Mutating a nanobody against a TfoX C-terminal domain protein

The target was a TfoX C-terminal domain-containing protein from Bacillota: MSPLTELPNIGPVLAERLKNAGIFDLTGLRAVGSKAALMLIRGTGQDTCLSMLYALEGAVQGVRWHNLDKAVKAELKEYYTARERK

The starting binder was a 118-residue nanobody: EVQLVESGGGLVQAGGSLRLSCAASGFTGKVLFDGWYRQAPGKQRVVVASIFRRNIIVYPDSVKGRFTISRDNAKNTVYLQMNSLKPEDTAVYYCAKFDARDRWKFHWGQGTQVTVSS

The site was a largely helical, hydrophobic surface. The nanobody's CDR1 and CDR3 met the target around Leu40, while CDR2 and nearby framework covered target Gly22, Phe24, Ala31 and Val32. Binder Tyr37 and Ser50 hydrogen-bonded to the target backbone at Asn20 and Gly22, respectively.

Every structure and binding outcome here was predicted by computation, not measured. Each mutant was made from the best design so far, called the reference. Mutations are always in the binder, and numbering is sequential along each chain rather than by an antibody scheme.

Phe106Val, in CDR3, raised computed binding and became the reference. The ring had rested on target Leu40, Gly43 and Thr44, whereas valine sat against Met39 and Leu40. The nanobody shifted, bringing its Phe33 onto target Val32 and moving the Tyr37 hydrogen bond to target Ala21. The smaller side chain may have let the whole face settle better.

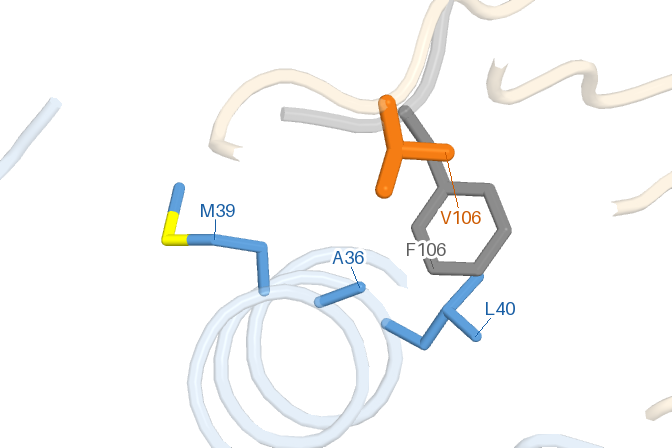
Phe106Val near target Ala36, Met39 and Leu40, with the old side chain gray, the new one orange and target residues blue. Only one of the repeated predictions is pictured each time, with dashes for its possible hydrogen bonds; some don't hold up in repeat predictions, and the text doesn't count them.

With Phe52Leu, in CDR2, computed binding went down. Phenylalanine had covered target Gly28, Ala31 and Val32, but leucine only grazed the surface, and a new contact from binder Arg53 to target Ala31 did not compensate. A broad ring probably suits this patch of small residues.

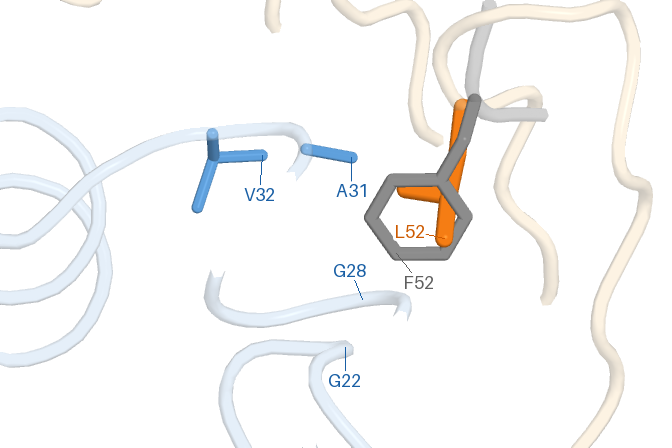
Phe52Leu beside target Gly22, Gly28, Ala31 and Val32.

Val106Leu sent computed binding sharply down. Leucine kept target Leu40 but lost Met39, which binder Phe98 picked up. Both side chains are hydrophobic, so shape was the likelier problem.

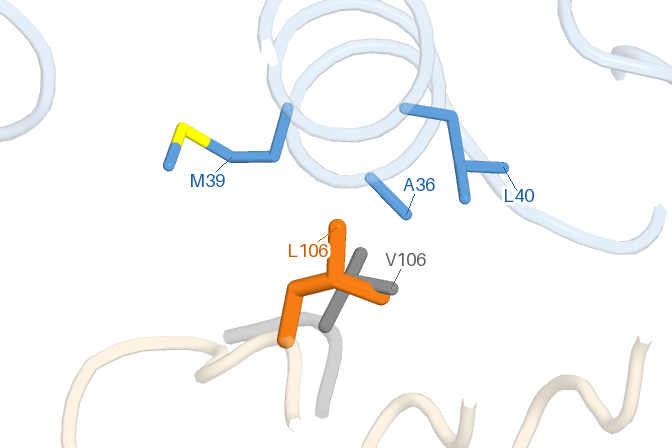
Val106Leu with target Ala36, Met39 and Leu40.

Phe33Met in CDR1 plus Val58Ile in CDR2 lowered computed binding greatly. Isoleucine still met target Phe24, but methionine held Leu40 without Val32. The binder moved, losing the Tyr37 hydrogen bond and the contact between its Val47 and target Phe24.

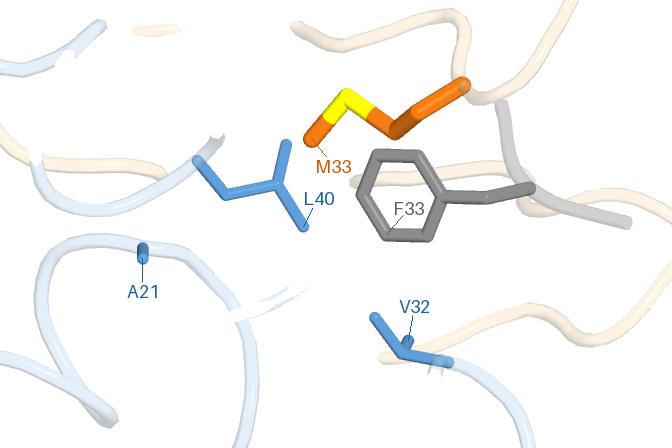
Phe33Met near target Ala21, Val32 and Leu40.

For Arg103Leu, in CDR3, computed binding fell. Neither side chain touched the target consistently, so the contacts do not explain the loss.

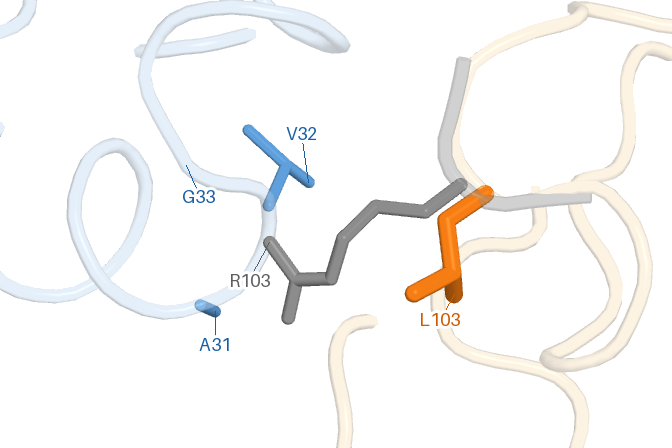
Arg103Leu with target Ala31, Val32 and Gly33.

Combining Phe52Val with Val106Trp drove computed binding far down, and the complex could not be modelled reliably. The pair removed the ring over target Gly28, Ala31 and Val32 and added bulk by Met39 and Leu40. Either change could have spoiled the fit.

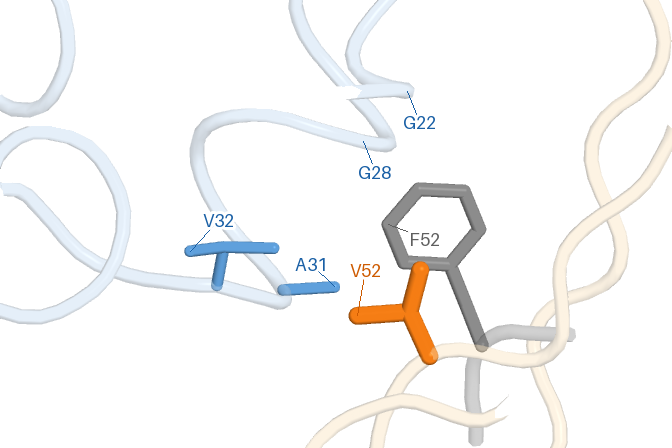
Phe52Val beside target Gly28, Ala31 and Val32.

Val58Phe with Phe98Trp, the latter in CDR3, cut computed binding steeply and left the binder's placement uncertain. The original residues had lain against target Phe24 and Ala36, respectively. Both replacements were larger, which suggests crowding at one or both sites.

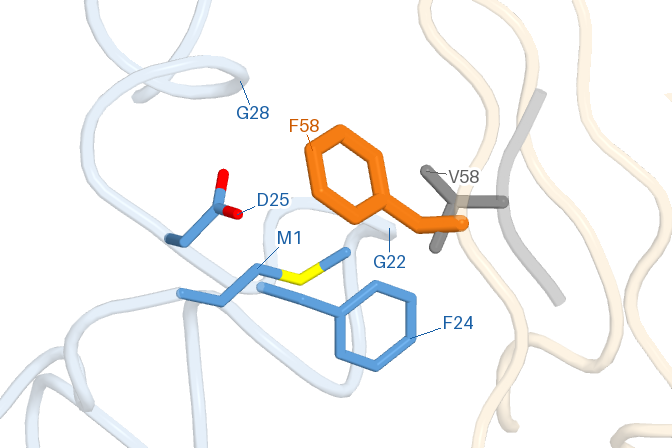
Val58Phe near target Gly22, Phe24, Asp25 and Gly28.

Val58Leu brought computed binding down. Leucine kept target Phe24 and also reached Gly28, but the nanobody shifted. Its Phe33 left target Val32, and its Tyr37 hydrogen bond returned to target Asn20, as in the starting design. The extra reach apparently came at the cost of a better overall seating.

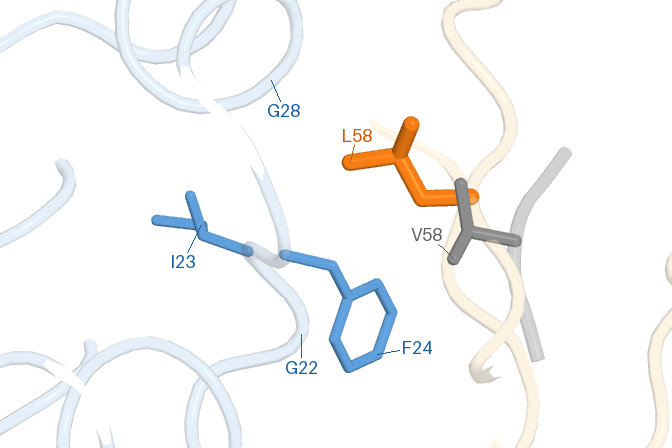
Val58Leu with target Gly22, Ile23, Phe24 and Gly28.

The CDR3 pair Trp104Asn and Val106Ala reduced computed binding. Asparagine still touched target Tyr79, but the backbone hydrogen bond to that residue and the contact with Arg83 were gone. Alanine lost target Met39 and scarcely reached Leu40. It may have been too small, although the two effects were not separated.

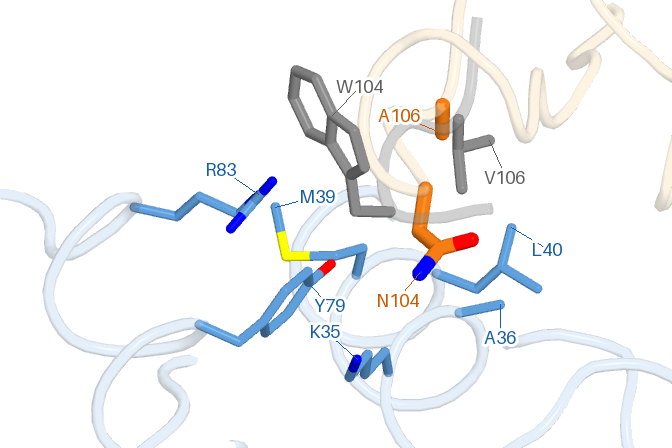
Trp104Asn and Val106Ala near target Met39, Leu40, Tyr79 and Arg83.

After Phe52Gly and Arg53Val, both in CDR2, computed binding dropped a long way, and no dependable complex emerged. Arg53 had made no lasting contact, so losing the ring over target Gly28, Ala31 and Val32 seems the likelier cause. Glycine may also have loosened the loop.

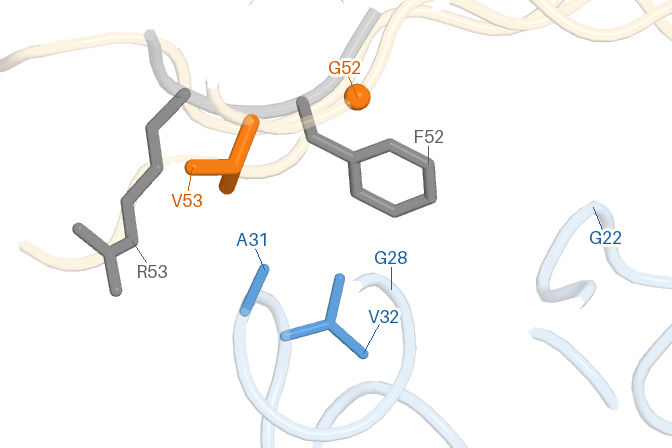
Phe52Gly and Arg53Val beside target Gly28, Ala31 and Val32.

Phe33Met alone took computed binding sharply down. Methionine again kept target Leu40 and lost Val32, while binder Phe52 came away from target Gly28 and Ala31. In this reference, the ring at 33 seemed to help position its neighbor as well.

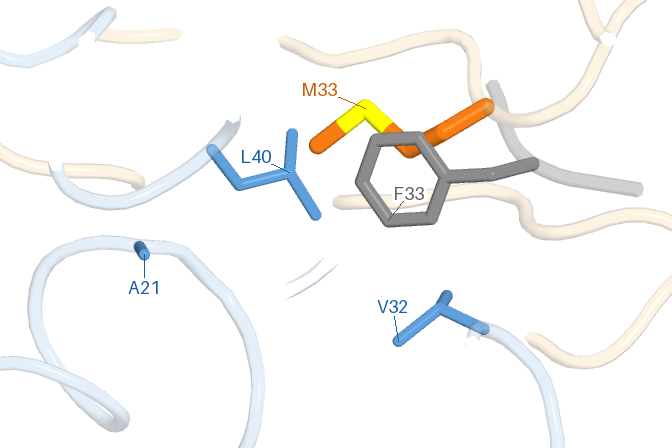
Phe33Met with target Ala21, Val32 and Leu40.

Phe33Trp caused a large fall in computed binding, with no trustworthy placement of the binder. The indole was perhaps too big for the space by target Val32 and Leu40.

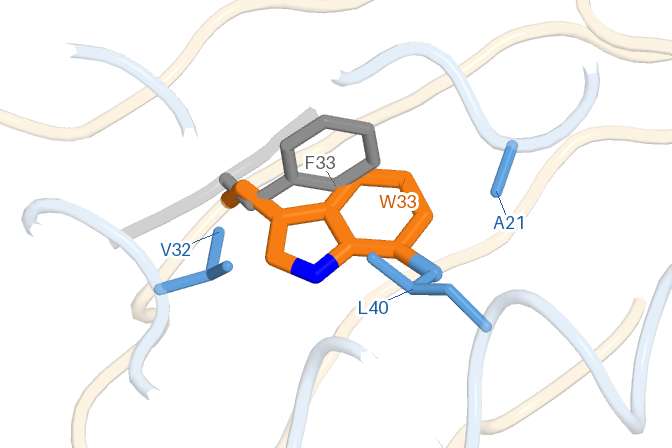
Phe33Trp near target Ala21, Val32 and Leu40.

With Arg53Ser and Trp104Asn, computed binding went up, and both joined Val106 in the reference. Position 53 still had no stable contact. Asparagine gave up target Arg83 but this time kept both the packing and the backbone hydrogen bond with Tyr79. These contacts do not explain the gain, and neither mutation can be credited alone. The result does cast more suspicion on Val106Ala in the earlier pair.

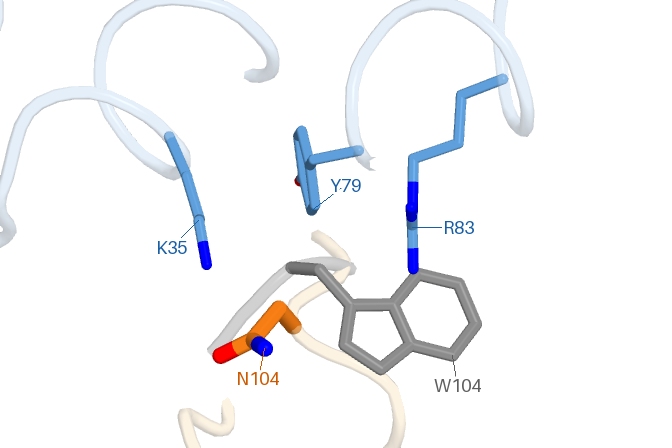
Trp104Asn beside target Lys35, Tyr79 and Arg83.

Ser50Tyr in CDR2 together with Phe98Trp pushed computed binding far down, and the model gave no clear binding mode. Serine had hydrogen-bonded to the backbone of target Gly22, a close approach that may leave no room for tyrosine. Tryptophan facing target Ala36 could equally have been responsible.

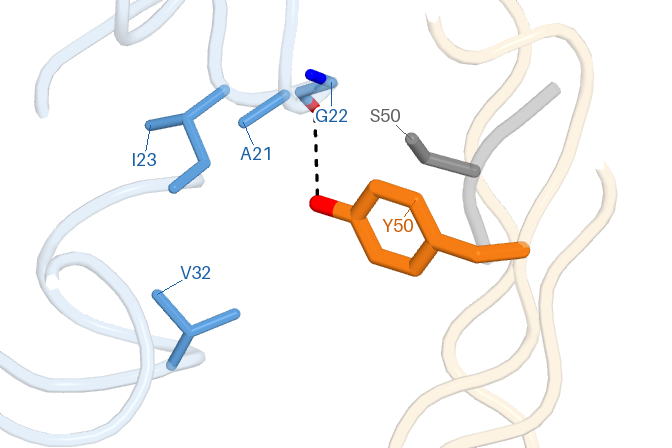
Ser50Tyr with target Ala21, Gly22, Ile23 and Val32.

Phe52Leu, repeated on the updated reference, lowered computed binding again. Leucine merely brushed target Gly28, Ala31 and Val32, where the ring had sat snugly.

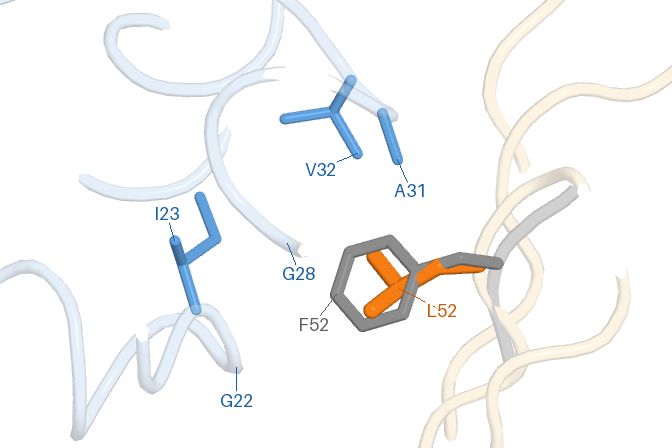
Phe52Leu near target Gly28, Ala31 and Val32.

Tyr59Asn, in CDR2, made computed binding fall steeply. Both residues only skimmed target Phe24, so the contacts offer no explanation. Tyrosine might instead support the nanobody's own structure.

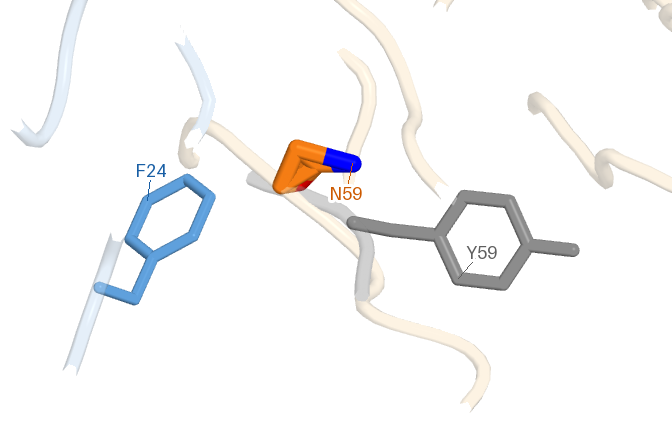
Tyr59Asn beside target Phe24.

Phe98Val sent computed binding up by a large margin and was carried into the reference. Both side chains rested on target Ala36, so no new contact accounts for the gain. A compact residue plausibly fits more easily against this helix, consistent with the losses in both mutants carrying Trp98.

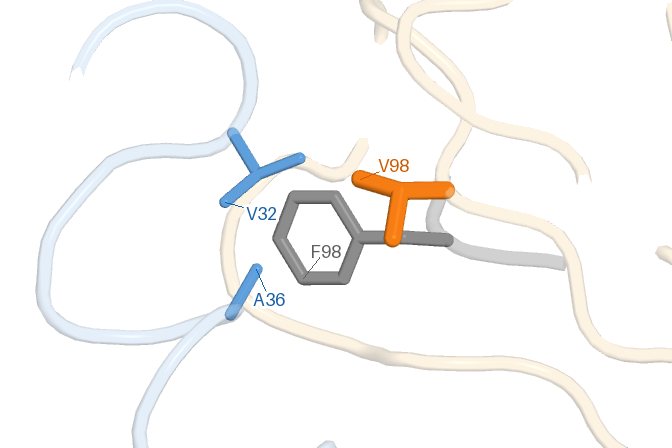
Phe98Val with target Val32 and Ala36.

Phe33Met plus Phe52Leu left computed binding about level, so the reference stayed. Methionine now reached target Gly22, Val32 and Leu40, while leucine kept Gly28 and lost Val32. Binder Val98 gained target Val32, and binder Arg103 formed a salt bridge with target Glu75 while nearing the like-charged Lys35. Hydrogen bonds from binder Ser50 and Asn104 disappeared. Each mutation had been harmful alone, so Val98 may have changed what the neighborhood could tolerate.

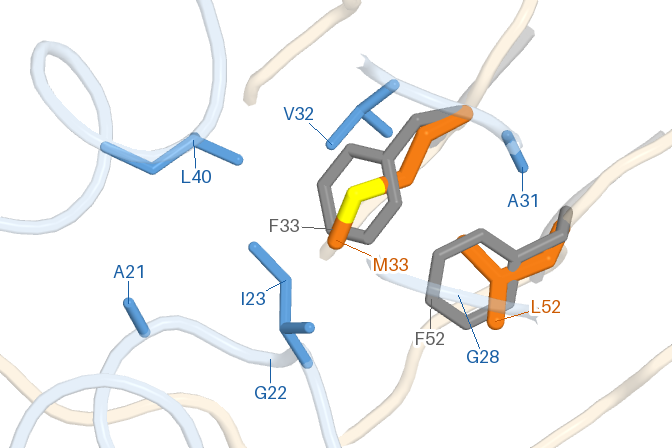
Phe33Met and Phe52Leu near target Gly22, Gly28, Val32 and Leu40.

Phe33Met plus Val58Asn raised computed binding, and both were kept. Methionine again spanned target Gly22, Val32 and Leu40, and asparagine stayed against Phe24. Binder Val98 added target Val32 and Leu40, and binder Ser50 pressed onto target Gly22, although binder Asn104 and Tyr37 left target Tyr79 and Thr44, respectively. Closer central packing may have outweighed those losses, but neither mutation was tested alone on this reference.

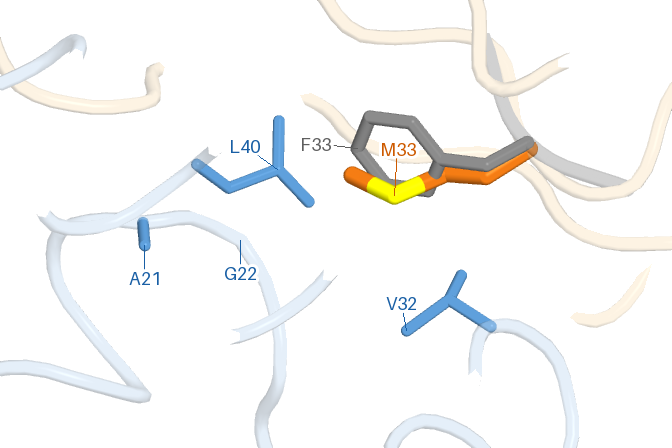
Phe33Met beside target Ala21, Gly22, Val32 and Leu40.

That mutant was the best overall, with computed binding far above the start. It carried Phe33Met, Arg53Ser, Val58Asn, Phe98Val, Trp104Asn and Phe106Val: EVQLVESGGGLVQAGGSLRLSCAASGFTGKVLMDGWYRQAPGKQRVVVASIFSRNIINYPDSVKGRFTISRDNAKNTVYLQMNSLKPEDTAVYYCAKVDARDRNKVHWGQGTQVTVSS

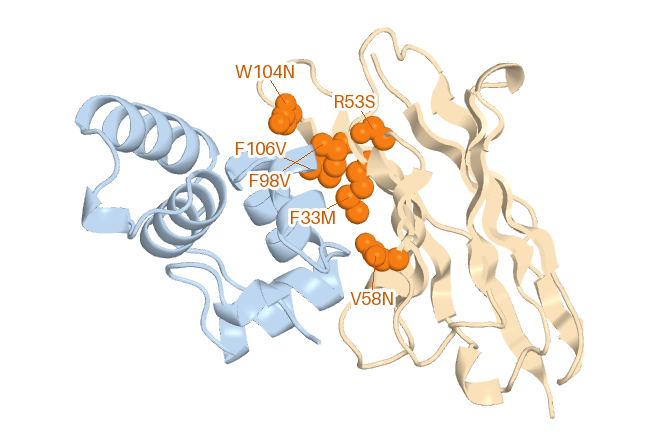
The final complex, with the target pale blue, the binder pale orange and side chains that differ from the start as orange spheres.

For this target, the predictions favor compact hydrophobic side chains against its Val32, Ala36, Met39 and Leu40. Valine at binder positions 98 and 106 has the clearest support, since each helped alone. They also favor a flat phenylalanine at 52 over target Gly28, Ala31 and Val32, and a modest residue at 58 against target Phe24. Position 33 needs a hydrophobic side chain that reaches both target Val32 and Leu40, which methionine managed only in designs containing Val98.

Around that core, the predictions favor keeping binder Tyr59, the hydrogen bonds from Tyr37 and Ser50 to the target backbone, and Arg103, which ended up paired with target Glu75 and Glu78. They disfavor leucine at 58 or 106, shrinking Phe52, and added bulk in the center: every mutant with tryptophan at 33, 98 or 106 had far lower computed binding.